# A minibinder against a DUF4440 protein

Our target was a DUF4440 domain-containing protein from Burkholderiaceae. The site was a stretch of beta strands and adjoining loops, mixing hydrophobic and polar side chains.

The target sequence: MLKNASRHFSRAALFSALALSTASAFAGSSQADFRPRLDKIETSWKAQDADAVASVYSKDAIVTGQDSPDAAKGRAAVSAKVKELMAGARSTKISIYDTQVLSDRSALTWVTWDVEPKDSQEKPFSTKSLFVWKKVGNEWLIVADMYALGPMSAK

The starting binder, a helical chain of 66 residues: MEEKELDEEQKFFTKQVLQQFKVLPDFDDEEAYQIISAMFEQSGFDDDELLEDLFKFRLKIKKKRS

Structure prediction before any mutation:
């Protein structure tokens, strides 16, 4: 099968996955599934507990960013990166911009991080992440995080 | 000038995606395609050729003993 366009346009077969689109009637409940994990990140950040933040990430999670050439690879590296960021950041609030369910065990969320710096002379700022989630046992864990500067936008 | 910015941004973005490929083997081909597509959307890239090249590269890596 050499037709990329037919694979792209025979998304009619993927669009017969309209049953999956009707499952997207869970869009609000999908956000409810991830909100407690994001709440844990927020609470753990305010407590300045980098390991607790990293516990929302999987053992082999990969974090890449627009402003960093090197990925953080694995939960320990994520914890170390979070600890460095916490040195300047008192707290964060994470807002879900959108959710896409991939399967009963995998999903995407686009989020904005609103960061409160520790230095009161610094202005609050935003970053954004695409989180790739995988459900392991009963827990949703972030397996991939691609972040960039600035908030999610409606574009 | 804008073409040059897109080329440099494409190179940096490609490196980001390639680093993420260590987690993509845990996803089937359709899920991986949607994840790569989401990374393009997040970054504001509308480059179907680059997307397909990255997806083909992921299939090649997955086929190699991993």
């Amino acid at each position: 099968m050499l037709k990329n366009a037919s694979r792209h346009f025979s998304r009619a077969a993927l669009f017969s996955a309209l049953a999956l689109s009707t499952a997207s009637a869970f869009a609000g409940s999908s956000q409810a599934d991830f909100r407690p994990r994001l709440d844990k990140i927020e609470t753990s950040w305010k407590a300045q507990d980098a390991d607790a933040v990293a516990s929302v990430y999987s053992k082999d999670a990969i974090v890449t960013g627009q402003d960093s050439p090197d990925a953080a690879k694995g939960r320990a590296a994520v914890s170390a990166k979070v600890k460095e960021l916490m040195a300047g950041a008192r707290s964060t609030k994470i807002s879900i911009y959108d959710t896409q369910v991939l399967s009963d065990r995998s999903a995407l969320t686009w989020v904005t991080w609103d960061v409160e710096p520790k230095d009161s002379q610094e202005k609050p700022f935003s970053t954004k992440s695409l989180f790739v989630w995988k459900k392991v046992g009963n827990e949703w864990l972030i397996v991939a995080d691609m972040y960039a500067l600035g908030p999610m936008s409606a574009k | 000038m804008e073409e040059k910015e897109l080329d440099e941004e494409q190179k940096f973005f490609t490196k980001q995606v390639l680093q993420q490929f260590k987690v993509l083997p845990d996803f089937d081909d359709e899920e991986a395609y949607q994840i790569i597509s989401a990374m393009f959307e997040q970054s504001g890239f509308d480059d179907d050729e680059l997307l397909e090249d990255l997806f083909k590269f992921r299939l090649k890596i997955k086929k190699k003993r991993s």

All structures here were computed, and each change in binding came from a model's assessment of the interface, not from measurement. At each step, replacements were made in the best design so far, which we'll call the reference.

## Step 1: F13V

We began in the binder's first helix, where Phe13 lay against the target's Met146. With F13V, the binder was predicted to be a weaker hit than the reference. Valine made no lasting contact, probably being too short, and neighboring hydrogen bonds rearranged. Phe13 stayed.

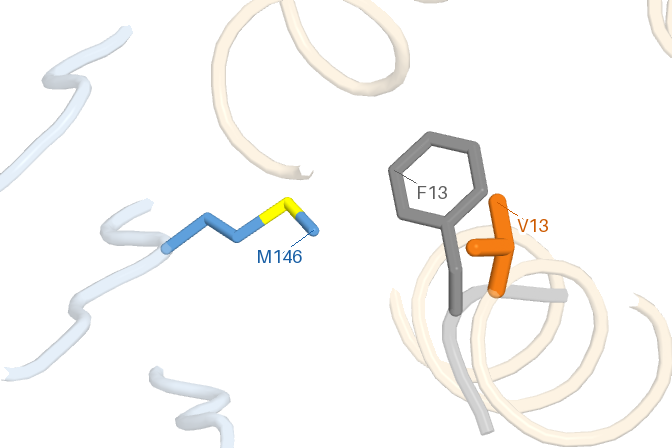
F13V beside Met146, with the old side chain gray, the new one orange and target residues blue. These views use one predicted model apiece and draw its polar contacts as dashes; the discussion ignores those that don't recur across predictions.

## Step 2: M39Y

In the second helix, Met39 rested on the target's Leu130 and Met146. Once M39Y was made, binding was expected to stay level with the reference. Tyrosine met the same partners, suggesting room for a ring but no reward for it. We kept methionine.

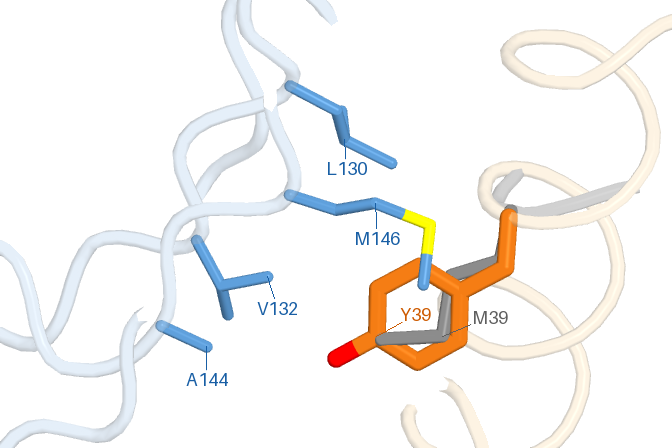
M39Y with the target's Leu130, Val132, Ala144 and Met146.

## Step 3: Q20H, V23Y, Q34N and Q42E

The binder's Gln20 touched the target's Ile62 and hydrogen-bonded to Thr64 and the Asp145 backbone, while Val23 grazed the area around Ala144. In the second helix, Gln34 bonded to the target's Gln100, and Gln42 lay over Trp110 and Leu130.

Carrying all four replacements, the binder was predicted to bind far worse, and it could not be placed reliably. Disrupted hydrogen bonds, crowding by tyrosine or a charge on a greasy patch could each have contributed. None was kept.

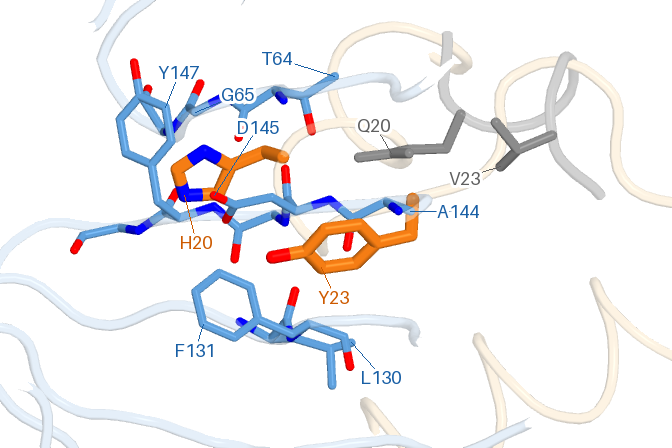
Q20H and V23Y overlaid on the reference pose, near target residues including Thr64, Ala144 and Asp145.

## Step 4: F12K, Q16E, Q19E and Q34A

In the first helix, Phe12 leaned on the target's Gln66 and Ser68. Gln16 bonded to Thr64 and the backbone of Gly65 and Ser68, and Gln19 to the backbone of Pro69 and Ala71. Gln34, in the second helix, bonded to Gln100.

Predicted engagement of the target waned, and the reference stood. Lys12 found the target's Gln66 backbone and Glu19 formed a salt bridge with Lys73, but the glutamines' hydrogen bonds vanished. Glutamate cannot donate to a backbone carbonyl as glutamine can, which may explain part of the loss.

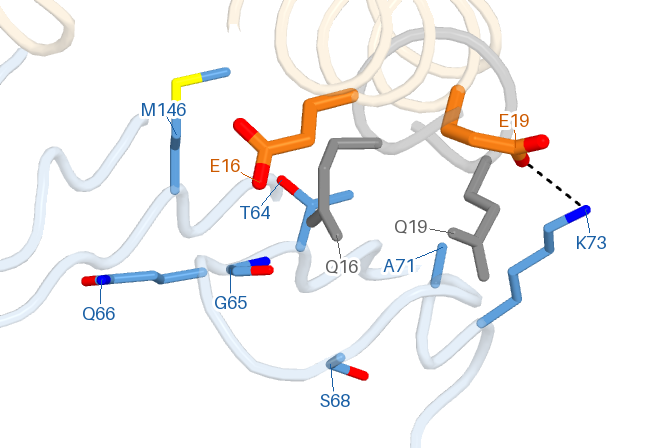
Q16E and Q19E near target residues including Thr64, Gly65, Ala71 and Lys73.

## Step 5: V23K, F27T, E30L and M39V

Phe27, in the loop between the binder's first two helices, nestled among the target's Ser106, Val132, Lys134 and Val143. Val23 made glancing contact, Glu30 had no regular partner, and Met39 covered Leu130 and Met146.

One would expect this variant to bind far more weakly, and no dependable complex emerged. Shrinking two hydrophobic side chains and charging a third plausibly undermined the interface, though we couldn't separate the effects. The set was dropped.

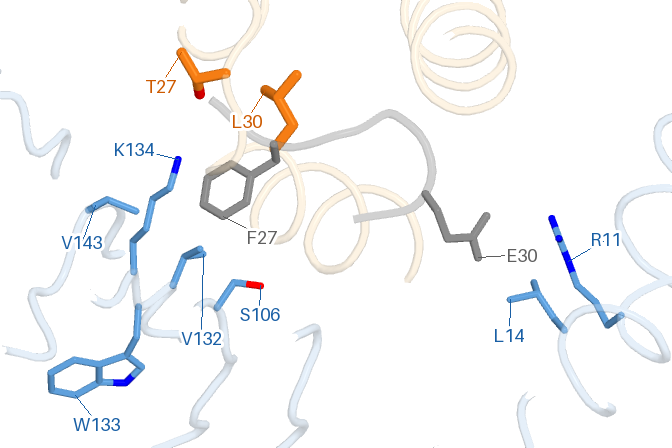
F27T and E30L overlaid on the reference pose, near target residues including Ser106, Val132, Lys134 and Val143.

## Step 6: A38V

Ala38, in the second helix, sat against the target's Trp110 and Leu130. For A38V, we'd expect binding to be much weaker than the reference's. The model found no convincing arrangement, suggesting that the helix lay too close to the sheet for a branched side chain. Alanine remained.

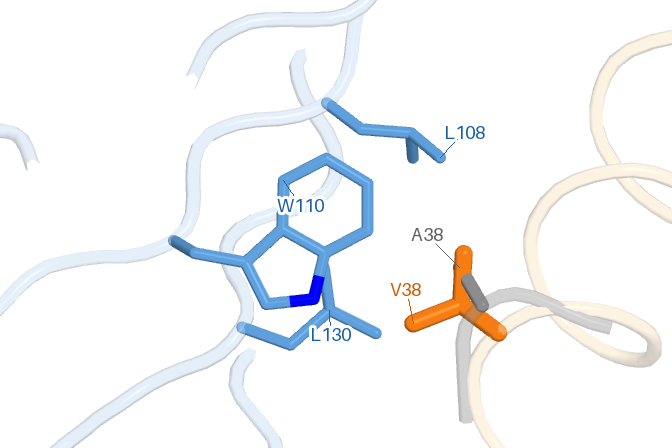
A38V overlaid on the reference pose, with the target's Leu108, Trp110 and Leu130.

## Step 7: A38G and E41R

Here Ala38 was replaced along with Glu41, one turn away, which only brushed the target's Trp110. The pair gave a predicted hit comparable to the reference.

The Gly38 backbone hydrogen-bonded to Trp110, while Arg41 lay along that ring and formed a salt bridge with the target's Asp98. However, the binder's Gln16 and Gln19 lost some hydrogen bonds, perhaps offsetting the gains. The reference was unchanged.

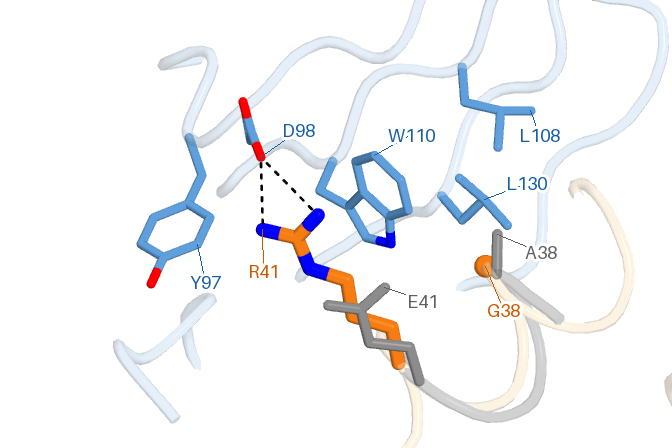
A38G and E41R near target residues including Asp98, Trp110 and Leu130.

## Step 8: F21I, A38G, E41R and K64L

The same two replacements beside the target's Trp110 were joined by changes at Phe21 in the first helix and Lys64 in the third, neither a steady contact. With all four, binding was expected to increase, and this variant became the reference.

Gly38 and Arg41 again engaged the target's Trp110, with Arg41 also pairing with Asp98. Since those two alone had been neutral, F21I, K64L or both apparently mattered. Neither new residue engaged the target, so the contacts left the gain unexplained.

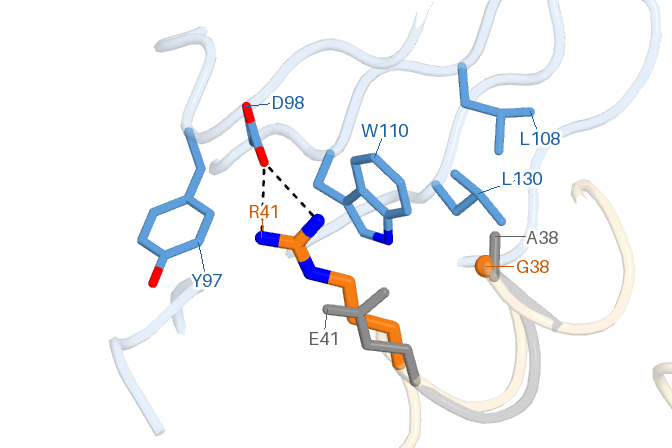
A38G and E41R with the target's Tyr97, Asp98, Leu108, Trp110 and Leu130.

## Step 9: D53E

Asp53 sat in the third helix, clear of the target. Carrying D53E, the binder was predicted to bind like the reference. Glutamate preserved the charge and also made no contact, and we didn't keep it.

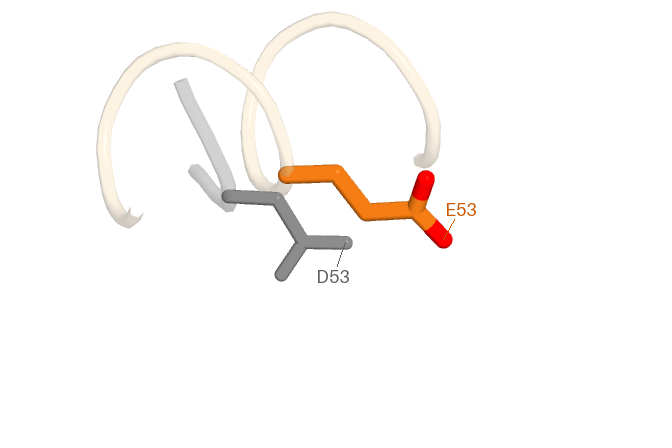
D53E, with no target residue close enough to draw.

## Step 10: L24N

Leu24, late in the first helix, only skimmed the target's Ala144. Modelled engagement by the L24N variant fell sharply, with no trustworthy pose. So light a contact hardly explained this. The leucine may have supported the binder's own hydrophobic core, a job poorly suited to asparagine, and it stayed.

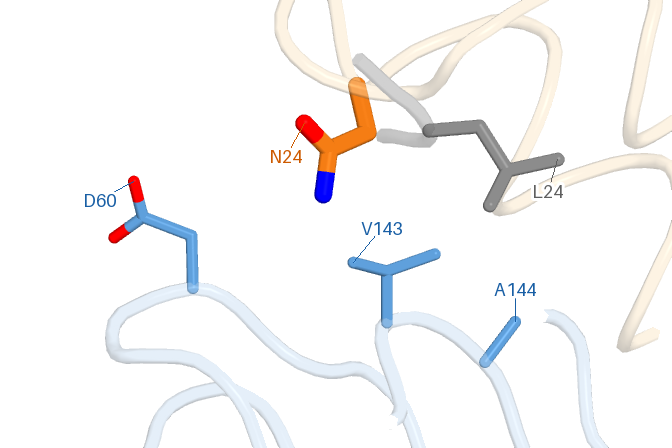
L24N overlaid on the reference pose, with the target's Asp60, Val143 and Ala144.

## Step 11: I35N and R41K

In the second helix, Ile35 pressed against the target's Leu102 and Val132, and Arg41 engaged Asp98 and Trp110. One would expect the double variant to bind far more weakly, and its placement was uncertain. Lysine retained the charge, so a polar asparagine on a hydrophobic patch was the likelier cause, though it wasn't tested alone. Both were discarded.

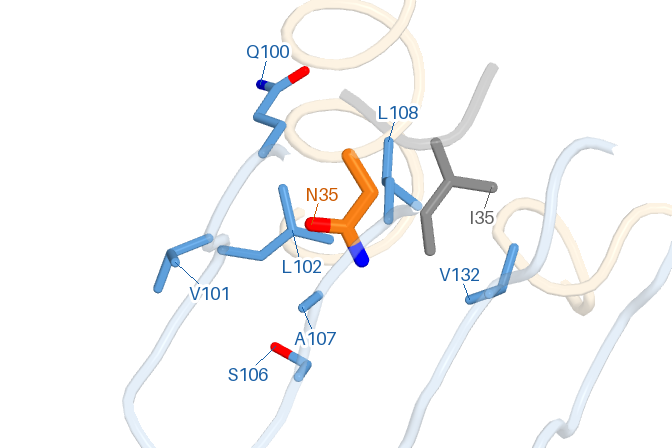
I35N overlaid on the reference pose, near target residues including Leu102, Leu108 and Val132.

## Step 12: G38I

The binder's Gly38 bonded through its backbone to the target's Trp110. For G38I, we'd expect much weaker binding than the reference's. The binder adopted a different pose, with Ile38 against the target's Leu102. As with valine, there was apparently no room for the bulk, so glycine stayed.

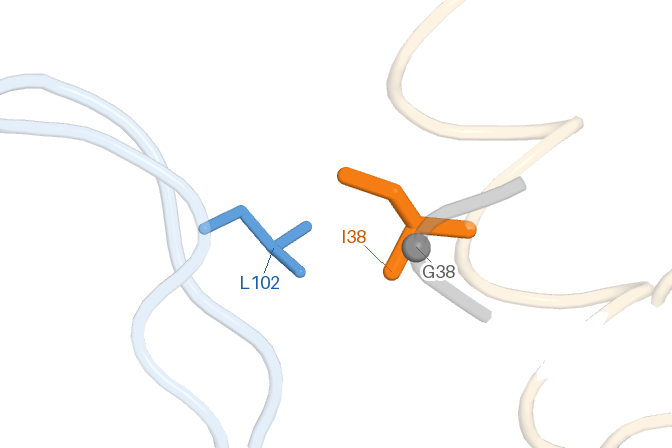
G38I with the target's Leu102, the earlier binder superposed on the variant.

## Step 13: Q42L

Gln42, late in the second helix, lay along the target's Lys128, Ser129 and Leu130 and bonded to the Met146 backbone. With Q42L, the binder was a stronger predicted hit and became the reference.

Leucine gave up that bond but spread its contacts to the target's Trp110, Met146 and Tyr147, while its backbone bonded to Lys128. This largely hydrophobic hollow probably suited a nonpolar side chain better than an amide.

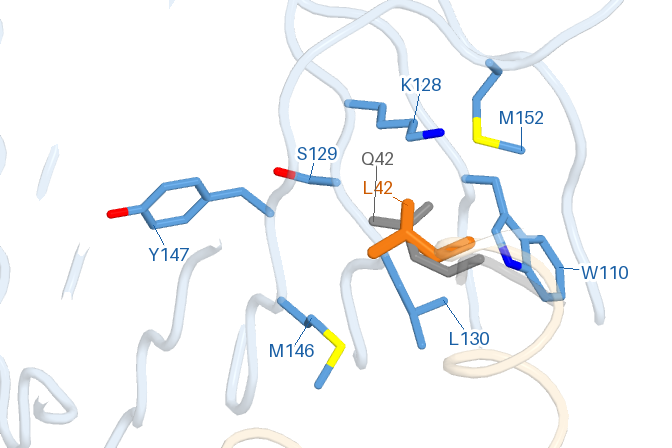
Q42L among target residues including Trp110, Lys128, Leu130, Met146 and Tyr147.

## Step 14: P25L and D28T

Pro25, near the end of the first helix, and Asp28, in the following loop, had no steady target partners. Once both were replaced, binding was expected to increase, and we carried them forward.

Neither new residue engaged the target. Nearby, though, the binder's Gln20 gained contact and a backbone hydrogen bond with the target's Ile62, and Val23 settled against Ala144. The pair may have reshaped the turn and seated the helix better.

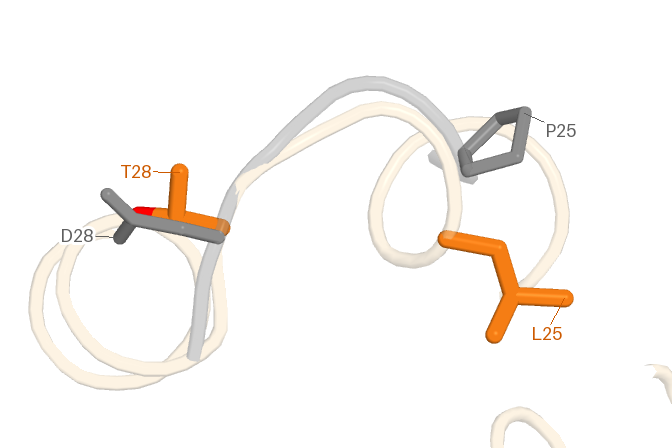
P25L and D28T, the earlier binder superposed on the variant, with no target residue close enough to draw.

## Step 15: M39F

We returned to the binder's Met39, still over the target's Leu130 and Met146. Carrying M39F, the binder was predicted to bind like the reference. Phenylalanine kept both partners, as tyrosine had, so the spot seemed to accept various large side chains. Methionine remained.

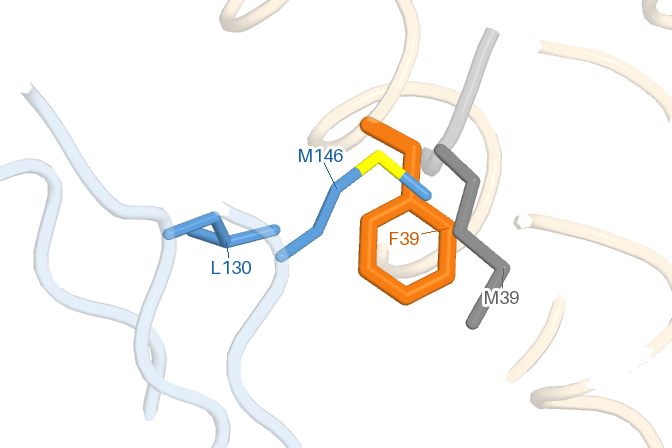
M39F with the target's Leu130 and Met146.

## Step 16: Q20D and L42A

The binder's Gln20 bonded to the target's Thr64 and the backbone of Ile62 and Asp145, while Leu42 filled the hollow by Trp110 and Leu130. Predicted engagement dropped steeply, leaving no credible pose. Aspartate is shorter and lacks glutamine's donor group, and alanine would leave the hollow mostly empty. Either could have been responsible, and neither was kept.

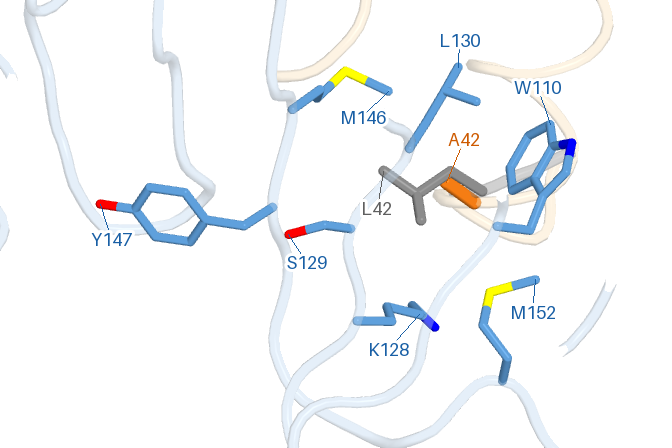
L42A near target residues including Trp110, Leu130, Met146 and Tyr147.

## Step 17: D53E and I61F

Asp53 and Ile61 both lay in the third helix, off the interface. One would expect this variant to bind about as tightly as the reference. The new side chains found no partners either, and the reference stood.

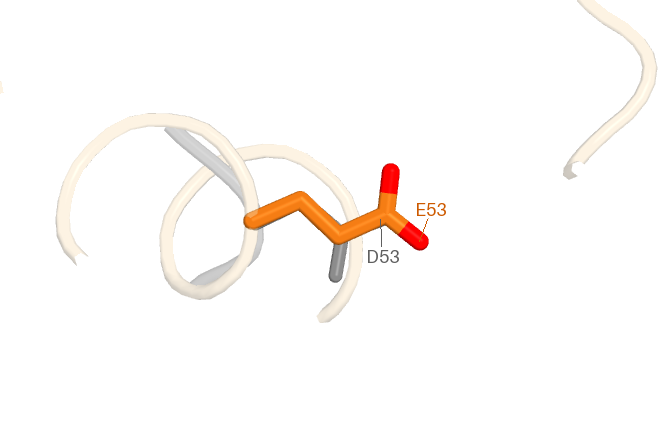
D53E, with no target residue near enough to show.

## Step 18: D53E

The binder's Asp53, still without a target partner, was replaced on its own in the current reference. We'd expect binding to be on par with the reference's. Glutamate again stayed clear of the target and wasn't adopted.

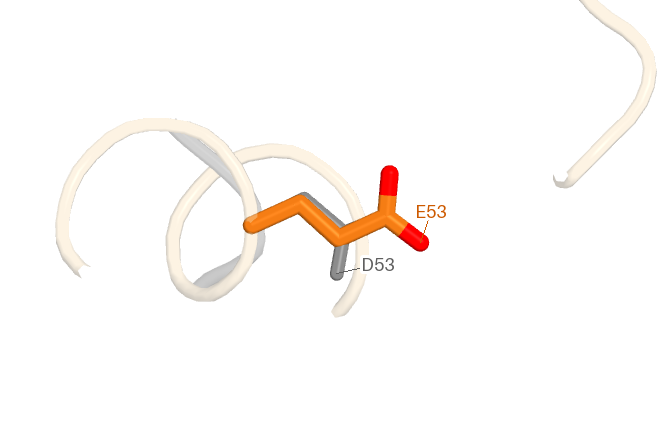
D53E, shown without any nearby target residue.

## Step 19: G44N and D53E

Gly44, in the loop after the second helix, had no regular contact, and neither did Asp53. With both replaced, the binder was a comparable predicted hit. Asn44 just reached the target's Lys128, apparently too lightly to matter, and the reference stayed.

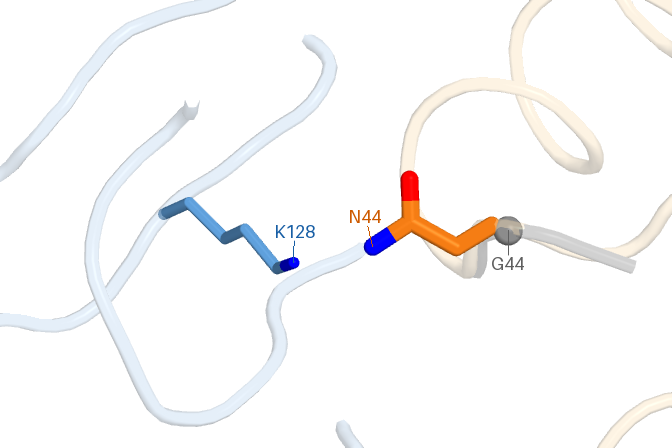
G44N with the target's Lys128, the earlier binder superposed on the variant.

## What the target asked of a binder

The best design came from step 14 and carried F21I, P25L, D28T, A38G, E41R, Q42L and K64L. It was predicted to bind far better than the start, with a confidently modelled interface.

Its sequence: MEEKELDEEQKFFTKQVLQQIKVLLDFTDEEAYQIISGMFRLSGFDDDELLEDLFKFRLKIKKLRS

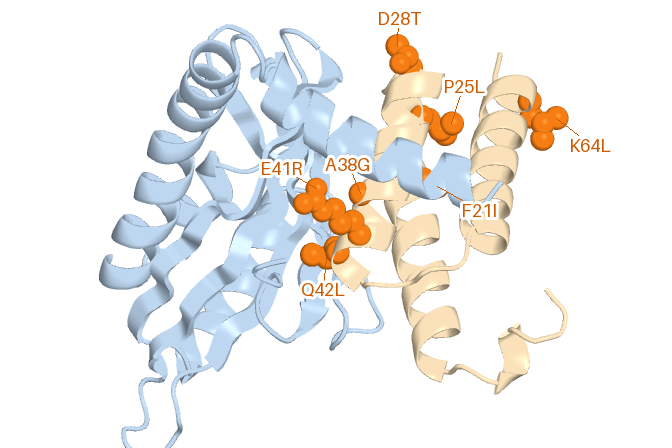
The final complex, with the target pale blue, the binder pale orange and side chains that differ from the start as orange spheres.

The predictions favored hydrophobic cover across the target's sheet. That meant the binder's Phe13 on Met146, Phe27 by Val132 and Val143, Ile35 on Leu102 and Val132, a large residue at 39 over Leu130, and leucine at 42 beside Trp110. Position 38 needed to stay tiny, with Arg41 nearby pairing with the target's Asp98.

Along the target's edge strand and loop, from Ile62 to Ala71, the favored designs kept glutamines at binder positions 16, 19 and 20, able to donate hydrogen bonds to backbone. Evidence for these, and for Phe27 and Ile35, came from contacts and combined replacements. Changes off the interface, around the binder's first turn in particular, also seemed able to help.

The predictions argued against branched bulk at binder position 38, shrinking Phe13 and making Leu24 polar. Less directly, they warned against acids in place of those glutamines and against small or polar side chains on the hydrophobic patch.